# Nanobody mutations at a mixed polar and nonpolar site on an archaeal toxin

The site poses a problem of mixed chemistry. Nonpolar side chains on a helix and nearby loops lie among charged groups and exposed backbone, so a binder must cover the former without leaving the latter short of polar partners. The target is an archaeal cytotoxic translational repressor from a toxin-antitoxin stability system, and the binder is a 120-residue nanobody. All structures and effects described here are computed rather than measured.

Target sequence: MKMLPAKVISVDELDKDFRVLRRIGLENDFETFKQAVSVEPTRLSGIVRLQGIGEEFYPVYKARKFRCKALNRGGNSGIRVIYTYNPSINEVLIIEIYYKEDKENNDMQRAKKYAIKKN

Starting nanobody: QVQLQESGGGLVQAGGSLRLSCAASGSLSNVLSMGWYRQAPGKQRELVAAIRKEGDLSYANSVKGRFTISRDNAANTVYLQMNSLKPEDTAVYYCNVLQDPKGIGYDSYWGQGTQVTVSS

Folding the sequences together gives this model.
Amino acid sequence: MKMLPAKVISVDELDKDFRVLRRIGLENDFETFKQAVSVEPTRLSGIVRLQGIGEEFYPVYKARKFRCKALNRGGNSGIRVIYTYNPSINEVLIIEIYYKEDKENNDMQRAKKYAIKKN
Amino acid sequence: QVQLQESGGGLVQAGGSLRLSCAASGSLSNVLSMGWYRQAPGKQRELVAAIRKEGDLSYANSVKGRFTISRDNAANTVYLQMNSLKPEDTAVYYCNVLQDPKGIGYDSYWGQGTQVTVSS
Repeated sequence: MKMLPAKVISVDELDKDFRVLRRIGLENDFETFKQAVSVEPTRLSGIVRLQGIGEEFYPVYKARKFRCKALNRGGNSGIRVIYTYNPSINEVLIIEIYYKEDKENNDMQRAKKYAIKKN
Repeated sequence: QVQLQESGGGLVQAGGSLRLSCAASGSLSNVLSMGWYRQAPGKQRELVAAIRKEGDLSYANSVKGRFTISRDNAANTVYLQMNSLKPEDTAVYYCNVLQDPKGIGYDSYWGQGTQVTVSS
């Protein structure tokens, strides 16, 4: 029943993240990333679980591997994607995208705001 | 650099069958998924069937039991056997390869598409 790729949606704030990143031009790269995470929501290489979310929530992941053709560094581009996966509806929620040269860490308050309670 | 060429599309009456083929050429490395998507006019592209790296098969609910995805031993060609075709299956069918080659990052390739038209 559940071998379909996950649906991928984004939080409203992601529009602001893309405005900050507009100079890099990573829209097509993001489509490829969404495909990868939809196929392997919890088993992508290069992901880590964020600490401090709470065990009552599904894990929130930081993907440290994101190919950005404009930056030309392969998967180690410095672009970070924060996401969570809701297995009950097979859905990935993209919470944040940022470039580590612009800021050192993700927005933990946003990660906690969008973390999904386990059923 | 991967090139994909679809073939086998065409016009067929409802209830009929078609077999699509997708030949991959170029540098395949660490393939995560190979499969078929389709897009009907005015609709978003949707997954039809896929084979994942571990061999797991995925099918859209609308095609389960009617379509079978397979791959040859060389893993360079993927097939979609489409039986009991319905007018709702009318679409352009695209082959896709998603790979994660070492040192490069995720990379996705699409064929040019092959038209499948199912008349009632």

Numbering is sequential along each chain and follows no antibody scheme. Mutations are always in the binder, and each step is compared with the parent sequence, the best design up to that point.

## Step 1: Y59I+N96T+L98Q+D100E

Y59I+N96T+L98Q+D100E is likely to be highly detrimental to binding. In the parent's CDR3, Asn96 hydrogen-bonds to target Gln35, Leu98 rests on target Gln35, Ala36 and Val39, and Asp100 engages target Ser45 and Lys65. Binder Tyr59 only grazes target Leu4. The variant cannot be placed reliably, so the loss cannot be traced to a particular contact. The starting sequence remains the parent.

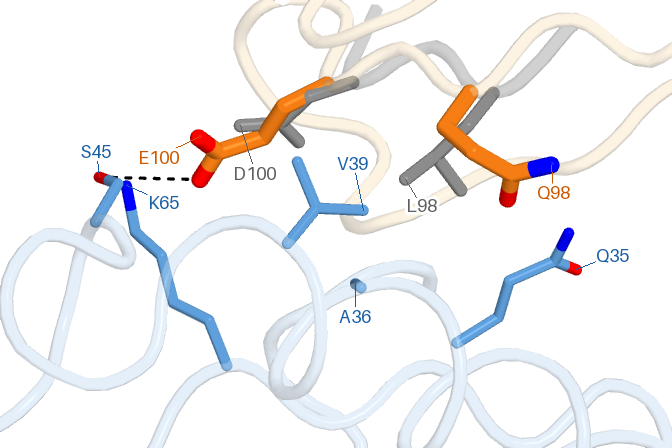
L98Q and D100E near target Gln35, Ala36, Val39, Ser45 and Lys65, with old side chains in gray, new ones in orange and target residues in blue. Dashes in these pictures mark polar contacts in a single prediction; some don't hold up in repeat predictions, and the text doesn't count them.

## Step 2: L98I+D100T

With L98I+D100T, predicted binding drops sharply. Again no dependable pose emerges. Isoleucine moves the branch point of the side chain that covers the target helix, and threonine removes the charge that pairs with target Lys65. Either could be responsible, and neither is kept.

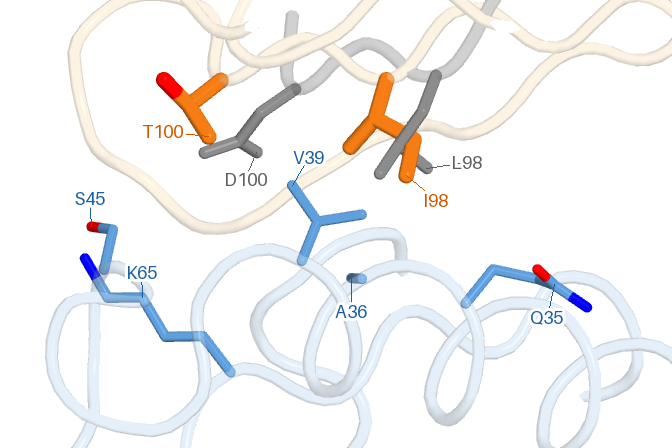
L98I and D100T with target Gln35, Ala36, Val39, Ser45 and Lys65.

## Step 3: S33M+E54R+I104Y+Y106F

S33M+E54R+I104Y+Y106F is expected to improve recognition of the target. In CDR2, Glu54 sits near the like-charged target Glu40, whereas Arg54 forms a salt bridge with it, although it approaches target Arg43. Binder Met33 keeps the contact that serine makes with target Val39.

In CDR3, Phe106 still lies against target Phe33, Ala36, Leu44 and Lys65 but gives up the hydrogen bond to the target Ser45 backbone. Tyr104 loses isoleucine's packing on target Arg67 and its backbone bond to target Gly75. The charge reversal is a plausible, though not isolated, source of the gain. All four mutations enter the parent sequence.

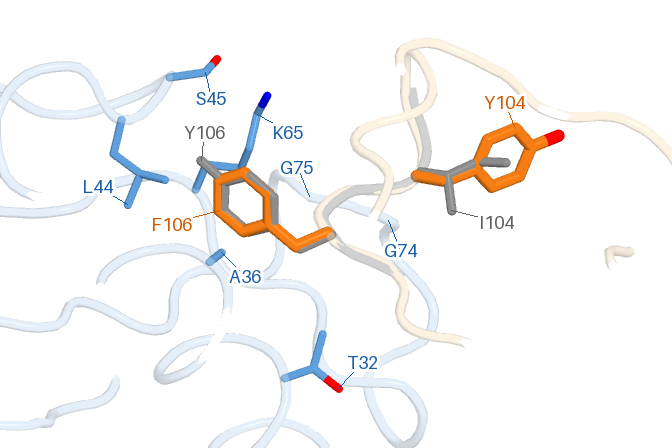
Y106F and I104Y with target Thr32, Ala36, Leu44, Ser45, Lys65, Gly74 and Gly75.

## Step 4: Y104F+S108P

Given Y104F+S108P, the model expects diminished binding. Binder Phe104 regains the contacts with target Arg67 and Gly75. Pro108 touches target Thr32 but cannot make serine's hydrogen bond to target Gln35. Binder Leu98 and Phe106 also lose target Val39 and Phe33, respectively, suggesting a looser fit along the helix. The pair is discarded.

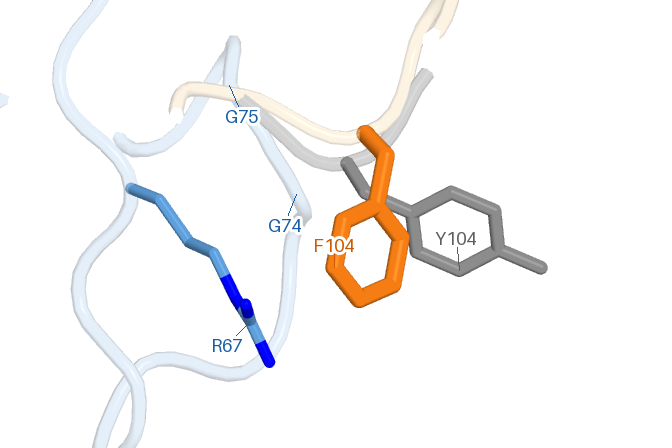
Y104F beside target Arg67, Gly74 and Gly75.

## Step 5: R52G+F106I

Predicted affinity for R52G+F106I is severely compromised. Binder Arg52 packs against target Val39 and hydrogen-bonds to the backbones of target Met3 and Val39, while glycine barely reaches Met3. Ile106 retains target Ala36 and Leu44 but misses Phe33 and Lys65, and binder Asp100 loses its salt bridge. Minor new contacts elsewhere apparently cannot offset two smaller side chains. The parent stands.

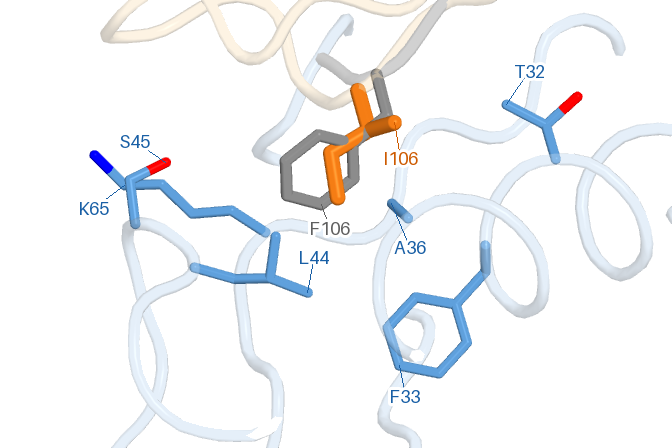
F106I with target Thr32, Phe33, Ala36, Leu44, Ser45 and Lys65.

## Step 6: R52K+Y59F+Y104W+G105A

R52K+Y59F+Y104W+G105A is thought to leave the nanobody much less able to bind. Binder Lys52 holds target Val39 but loses the bond to target Met3, and Phe59 meets target Lys2. Trp104 spreads over target Lys65, Arg67, Gly74 and Gly75, and Ala105 also contacts Arg67. Binder Asp100 and Phe106, however, both disengage from target Lys65, so the added bulk may displace more useful contacts. None of the four is retained.

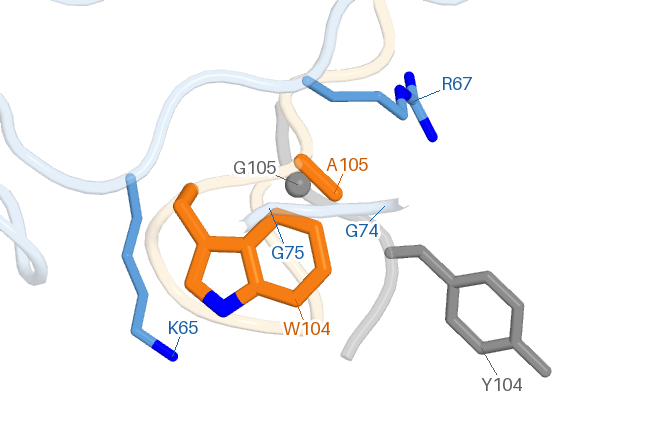
Y104W and G105A with target Lys65, Arg67, Gly74 and Gly75, the old binder overlaid on the new pose.

## Step 7: R52F+L98N+G103L+Y104K

R52F+L98N+G103L+Y104K is likely to harm binding severely. Binder Phe52 covers target Pro5 and Val39 but has no side-chain donor for the target backbone. Asn98 hydrogen-bonds to target Gln35 while abandoning Ala36 and Val39, a nonpolar patch that presumably suits an amide poorly. Leu103 loses glycine's backbone bond to target Gly75, Lys104 bonds to target Arg67, and binder Ser108 releases target Gln35. The parent is unchanged.

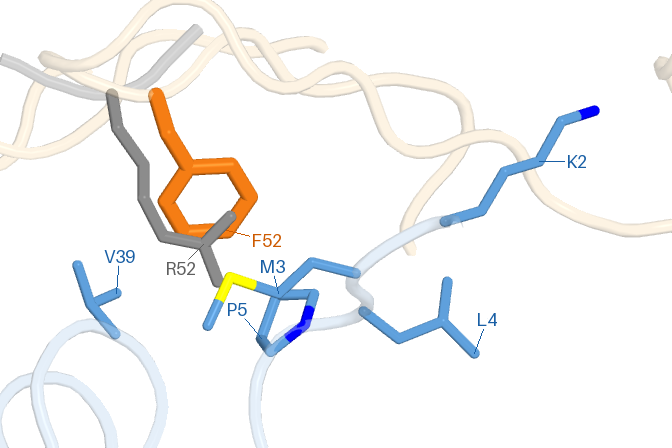
R52F with target Lys2, Met3, Leu4, Pro5 and Val39.

## Step 8: R52S+Y104P

On introducing R52S+Y104P, modelled binding drops. Binder Ser52 makes no lasting contact, probably being too short to bridge target Met3 and Val39, and binder Ser58 loses its own bond to Met3. Pro104 skims the target as lightly as tyrosine does, so the contacts point mainly to CDR2. Both mutations are dropped.

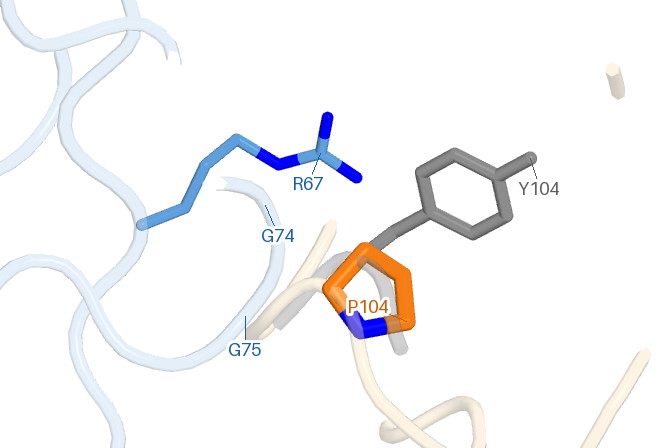
Y104P beside target Arg67, Gly74 and Gly75.

## Step 9: L98Y+F106H

Should L98Y+F106H be made, recognition is predicted to deteriorate greatly. Both parent side chains cover target Ala36 and its neighbours. Tyrosine is bulkier than leucine and histidine more polar than phenylalanine, but with no reliable pose these remain only possible causes. The parent is kept.

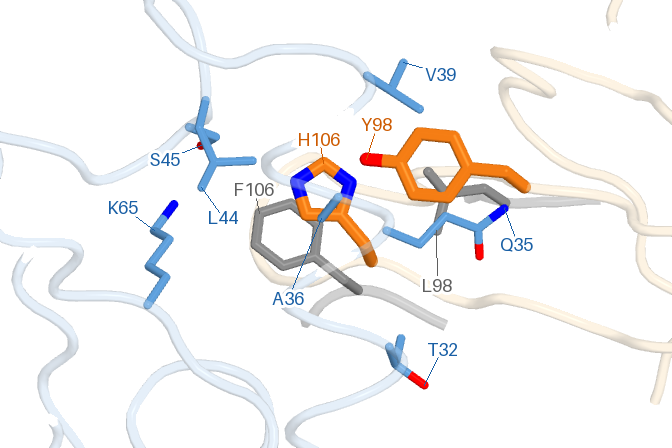
F106H and L98Y with target Thr32, Gln35, Ala36, Val39, Leu44, Ser45 and Lys65.

## Step 10: L32V+L98V

Given L32V+L98V, the model expects greatly diminished binding. The variant again lacks a credible pose. Binder Leu32 only brushes target Val39, which makes shortening the more engaged Leu98 the likelier cause and suggests that this position needs a particular shape as well as hydrophobicity. Neither mutation is carried forward.

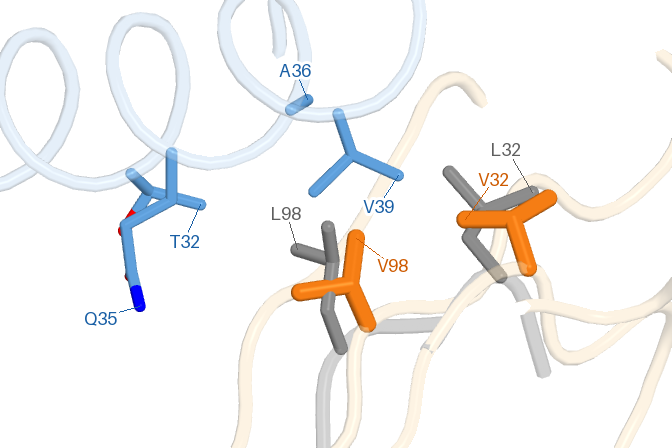
L98V and L32V with target Thr32, Gln35, Ala36 and Val39.

## Step 11: R52G+D100E

For R52G+D100E, predicted affinity is heavily compromised. Binder Glu100 preserves the salt bridge to target Lys65 and adds a hydrogen bond to target Ser45, but Gly52 holds nothing. Binder Leu98 slips off target Val39, and Phe106 off target Phe33 and Lys65. Keeping the charge pair thus appears insufficient when the surrounding packing erodes. The parent stays.

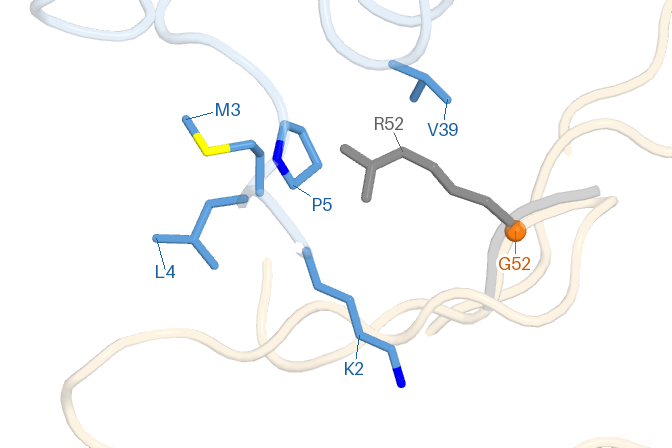
R52G with target Lys2, Met3, Leu4, Pro5 and Val39.

## Step 12: M33K+F106V

M33K+F106V is thought to leave the binder less able to bind. Binder Lys33 trades packing on target Val39 for a hydrogen bond to target Gln35. Val106, like isoleucine, reaches only target Ala36 and Leu44. Despite a few new contacts, binder Leu47 and Ser58 lose their hold on the target's N-terminal segment. The pair is not adopted.

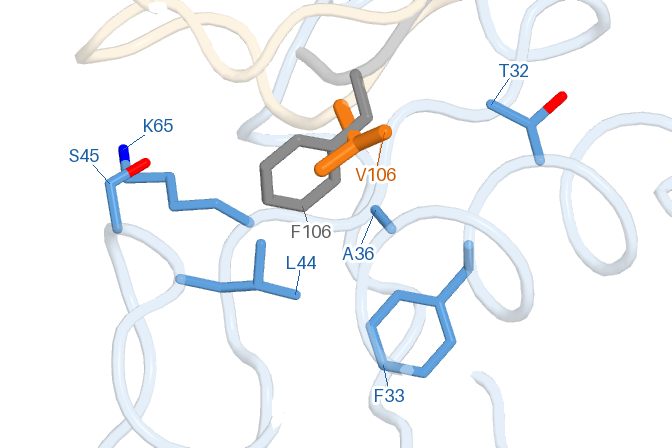
F106V with target Thr32, Phe33, Ala36, Leu44, Ser45 and Lys65.

## Step 13: S58A+D107E

S58A+D107E is likely to be beneficial for binding. Binder Ala58 forfeits the hydrogen bond to target Met3 but stays against target Leu4, a natural partner for a methyl group. Glu107 keeps the salt bridge to target Arg67 and, being longer, also packs against it. Binder Met33 and Ser108 pick up target Pro5 and Thr32, respectively. Closer packing may outweigh the lost bond, and both mutations join the parent sequence.

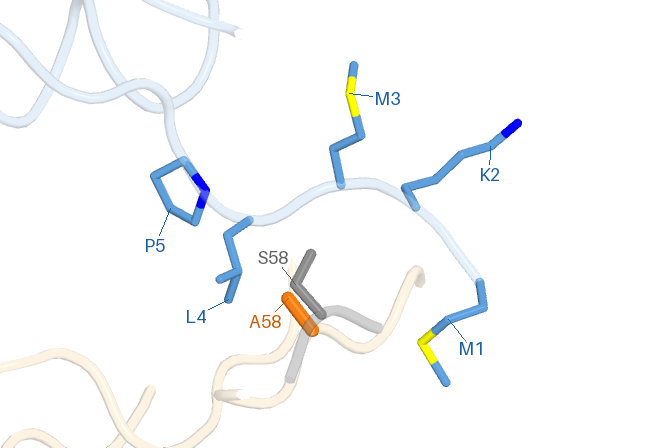
S58A with target Met1, Lys2, Met3, Leu4 and Pro5.

## Step 14: R52Y+L57T

With R52Y+L57T, modelled binding rises. Binder Tyr52 preserves the hydrogen bond to the target Met3 backbone while contacting target Lys2, Pro5 and Val39, combining a ring with the donor that phenylalanine lacks. Thr57 forms a backbone-to-backbone bond with target Lys2, which leucine scarcely reaches. Binder Leu47 gains target Leu4, Met33 loses target Pro5, and Arg54 no longer sits close to target Arg43. The pair seems to secure the target's N-terminus and is carried forward.

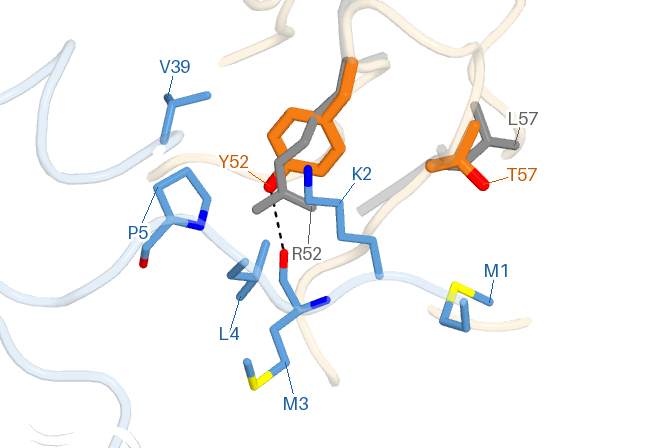
R52Y and L57T with target Met1, Lys2, Met3, Leu4, Pro5 and Val39.

## Step 15: Y52R+T57L+G103P+F106Y

Y52R+T57L+G103P+F106Y is expected to make recognition deteriorate sharply. Reverting binder positions 52 and 57 removes the packing on target Lys2 and Pro5 and the backbone bond to Lys2, and binder Arg54 again nears target Arg43. Pro103 bonds to target Gly75 and Tyr106 to target Ser45, but these additions evidently do not compensate. The parent is retained.

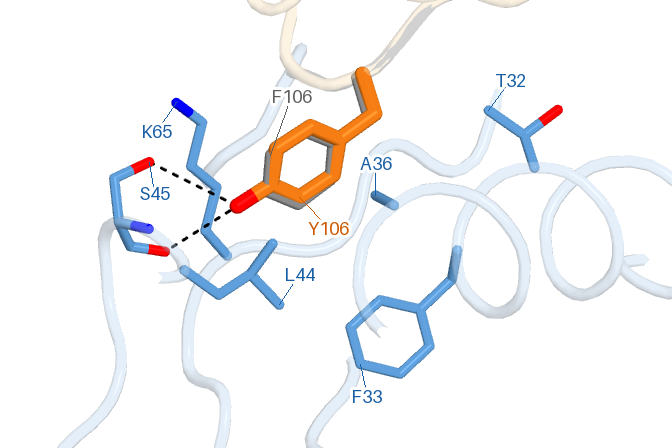
F106Y with target Thr32, Phe33, Ala36, Leu44, Ser45 and Lys65.

## Step 16: D56Q+Y104K

Given D56Q+Y104K, the model expects essentially unaltered binding. Binder Gln56 lies against target Lys2 as aspartate does, and Lys104 keeps the parent's backbone bond to target Gly75. Neither contact appears to need a specific side chain. The parent sequence stands.

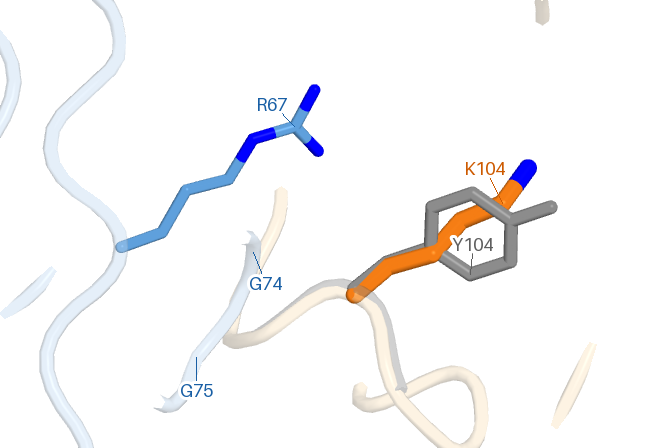
Y104K beside target Arg67, Gly74 and Gly75.

## The resulting design

The best design comes from step 14 and carries S33M+R52Y+E54R+L57T+S58A+I104Y+Y106F+D107E. It is predicted to bind far better than the starting nanobody, with a confidently modelled interface.

Final sequence: QVQLQESGGGLVQAGGSLRLSCAASGSLSNVLMMGWYRQAPGKQRELVAAIYKRGDTAYANSVKGRFTISRDNAANTVYLQMNSLKPEDTAVYYCNVLQDPKGYGFESYWGQGTQVTVSS

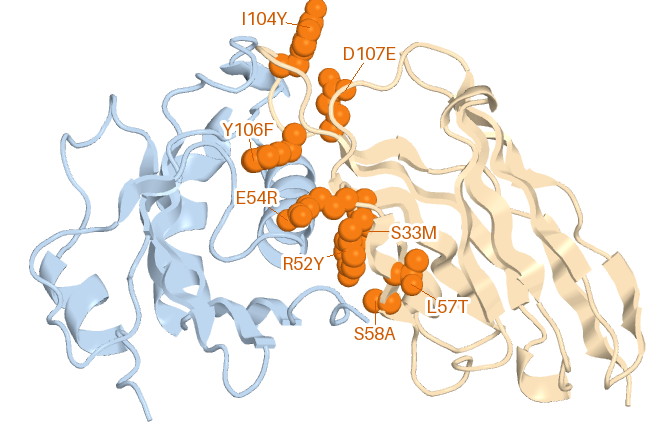
The whole final complex, with the target in pale blue, the binder in pale orange and side chains that differ from the start as orange spheres.

## What the target wants from a binder

Because every step changes several residues, preferences at single positions are inferences. On the target helix and adjoining loop, the predictions favor binder Leu98 over Gln35, Ala36 and Val39, and an aromatic ring at binder position 106, with phenylalanine covering Ala36, Leu44 and Lys65. Binder Asn96 and Ser108 supply hydrogen bonds to target Gln35, while the acidic Asp100 and Glu107 pair with target Lys65 and Arg67.

At the target's N-terminus, the predictions favor a large side chain that both packs and donates a hydrogen bond at binder position 52, with tyrosine in the best design. Thr57 pairs with the target backbone, and the nonpolar Leu47, Ala58 and Met33 cover target Leu4, Pro5 and Val39. Binder Arg54 avoids a like charge near target Glu40, although its salt bridge is not among the final contacts. Positions 56 and 104 appear more tolerant.

The predictions disfavor replacing Leu98, shrinking position 52, putting small branched side chains or histidine at 106, and gaining contacts around target Gly75 at the expense of the helix or the N-terminus.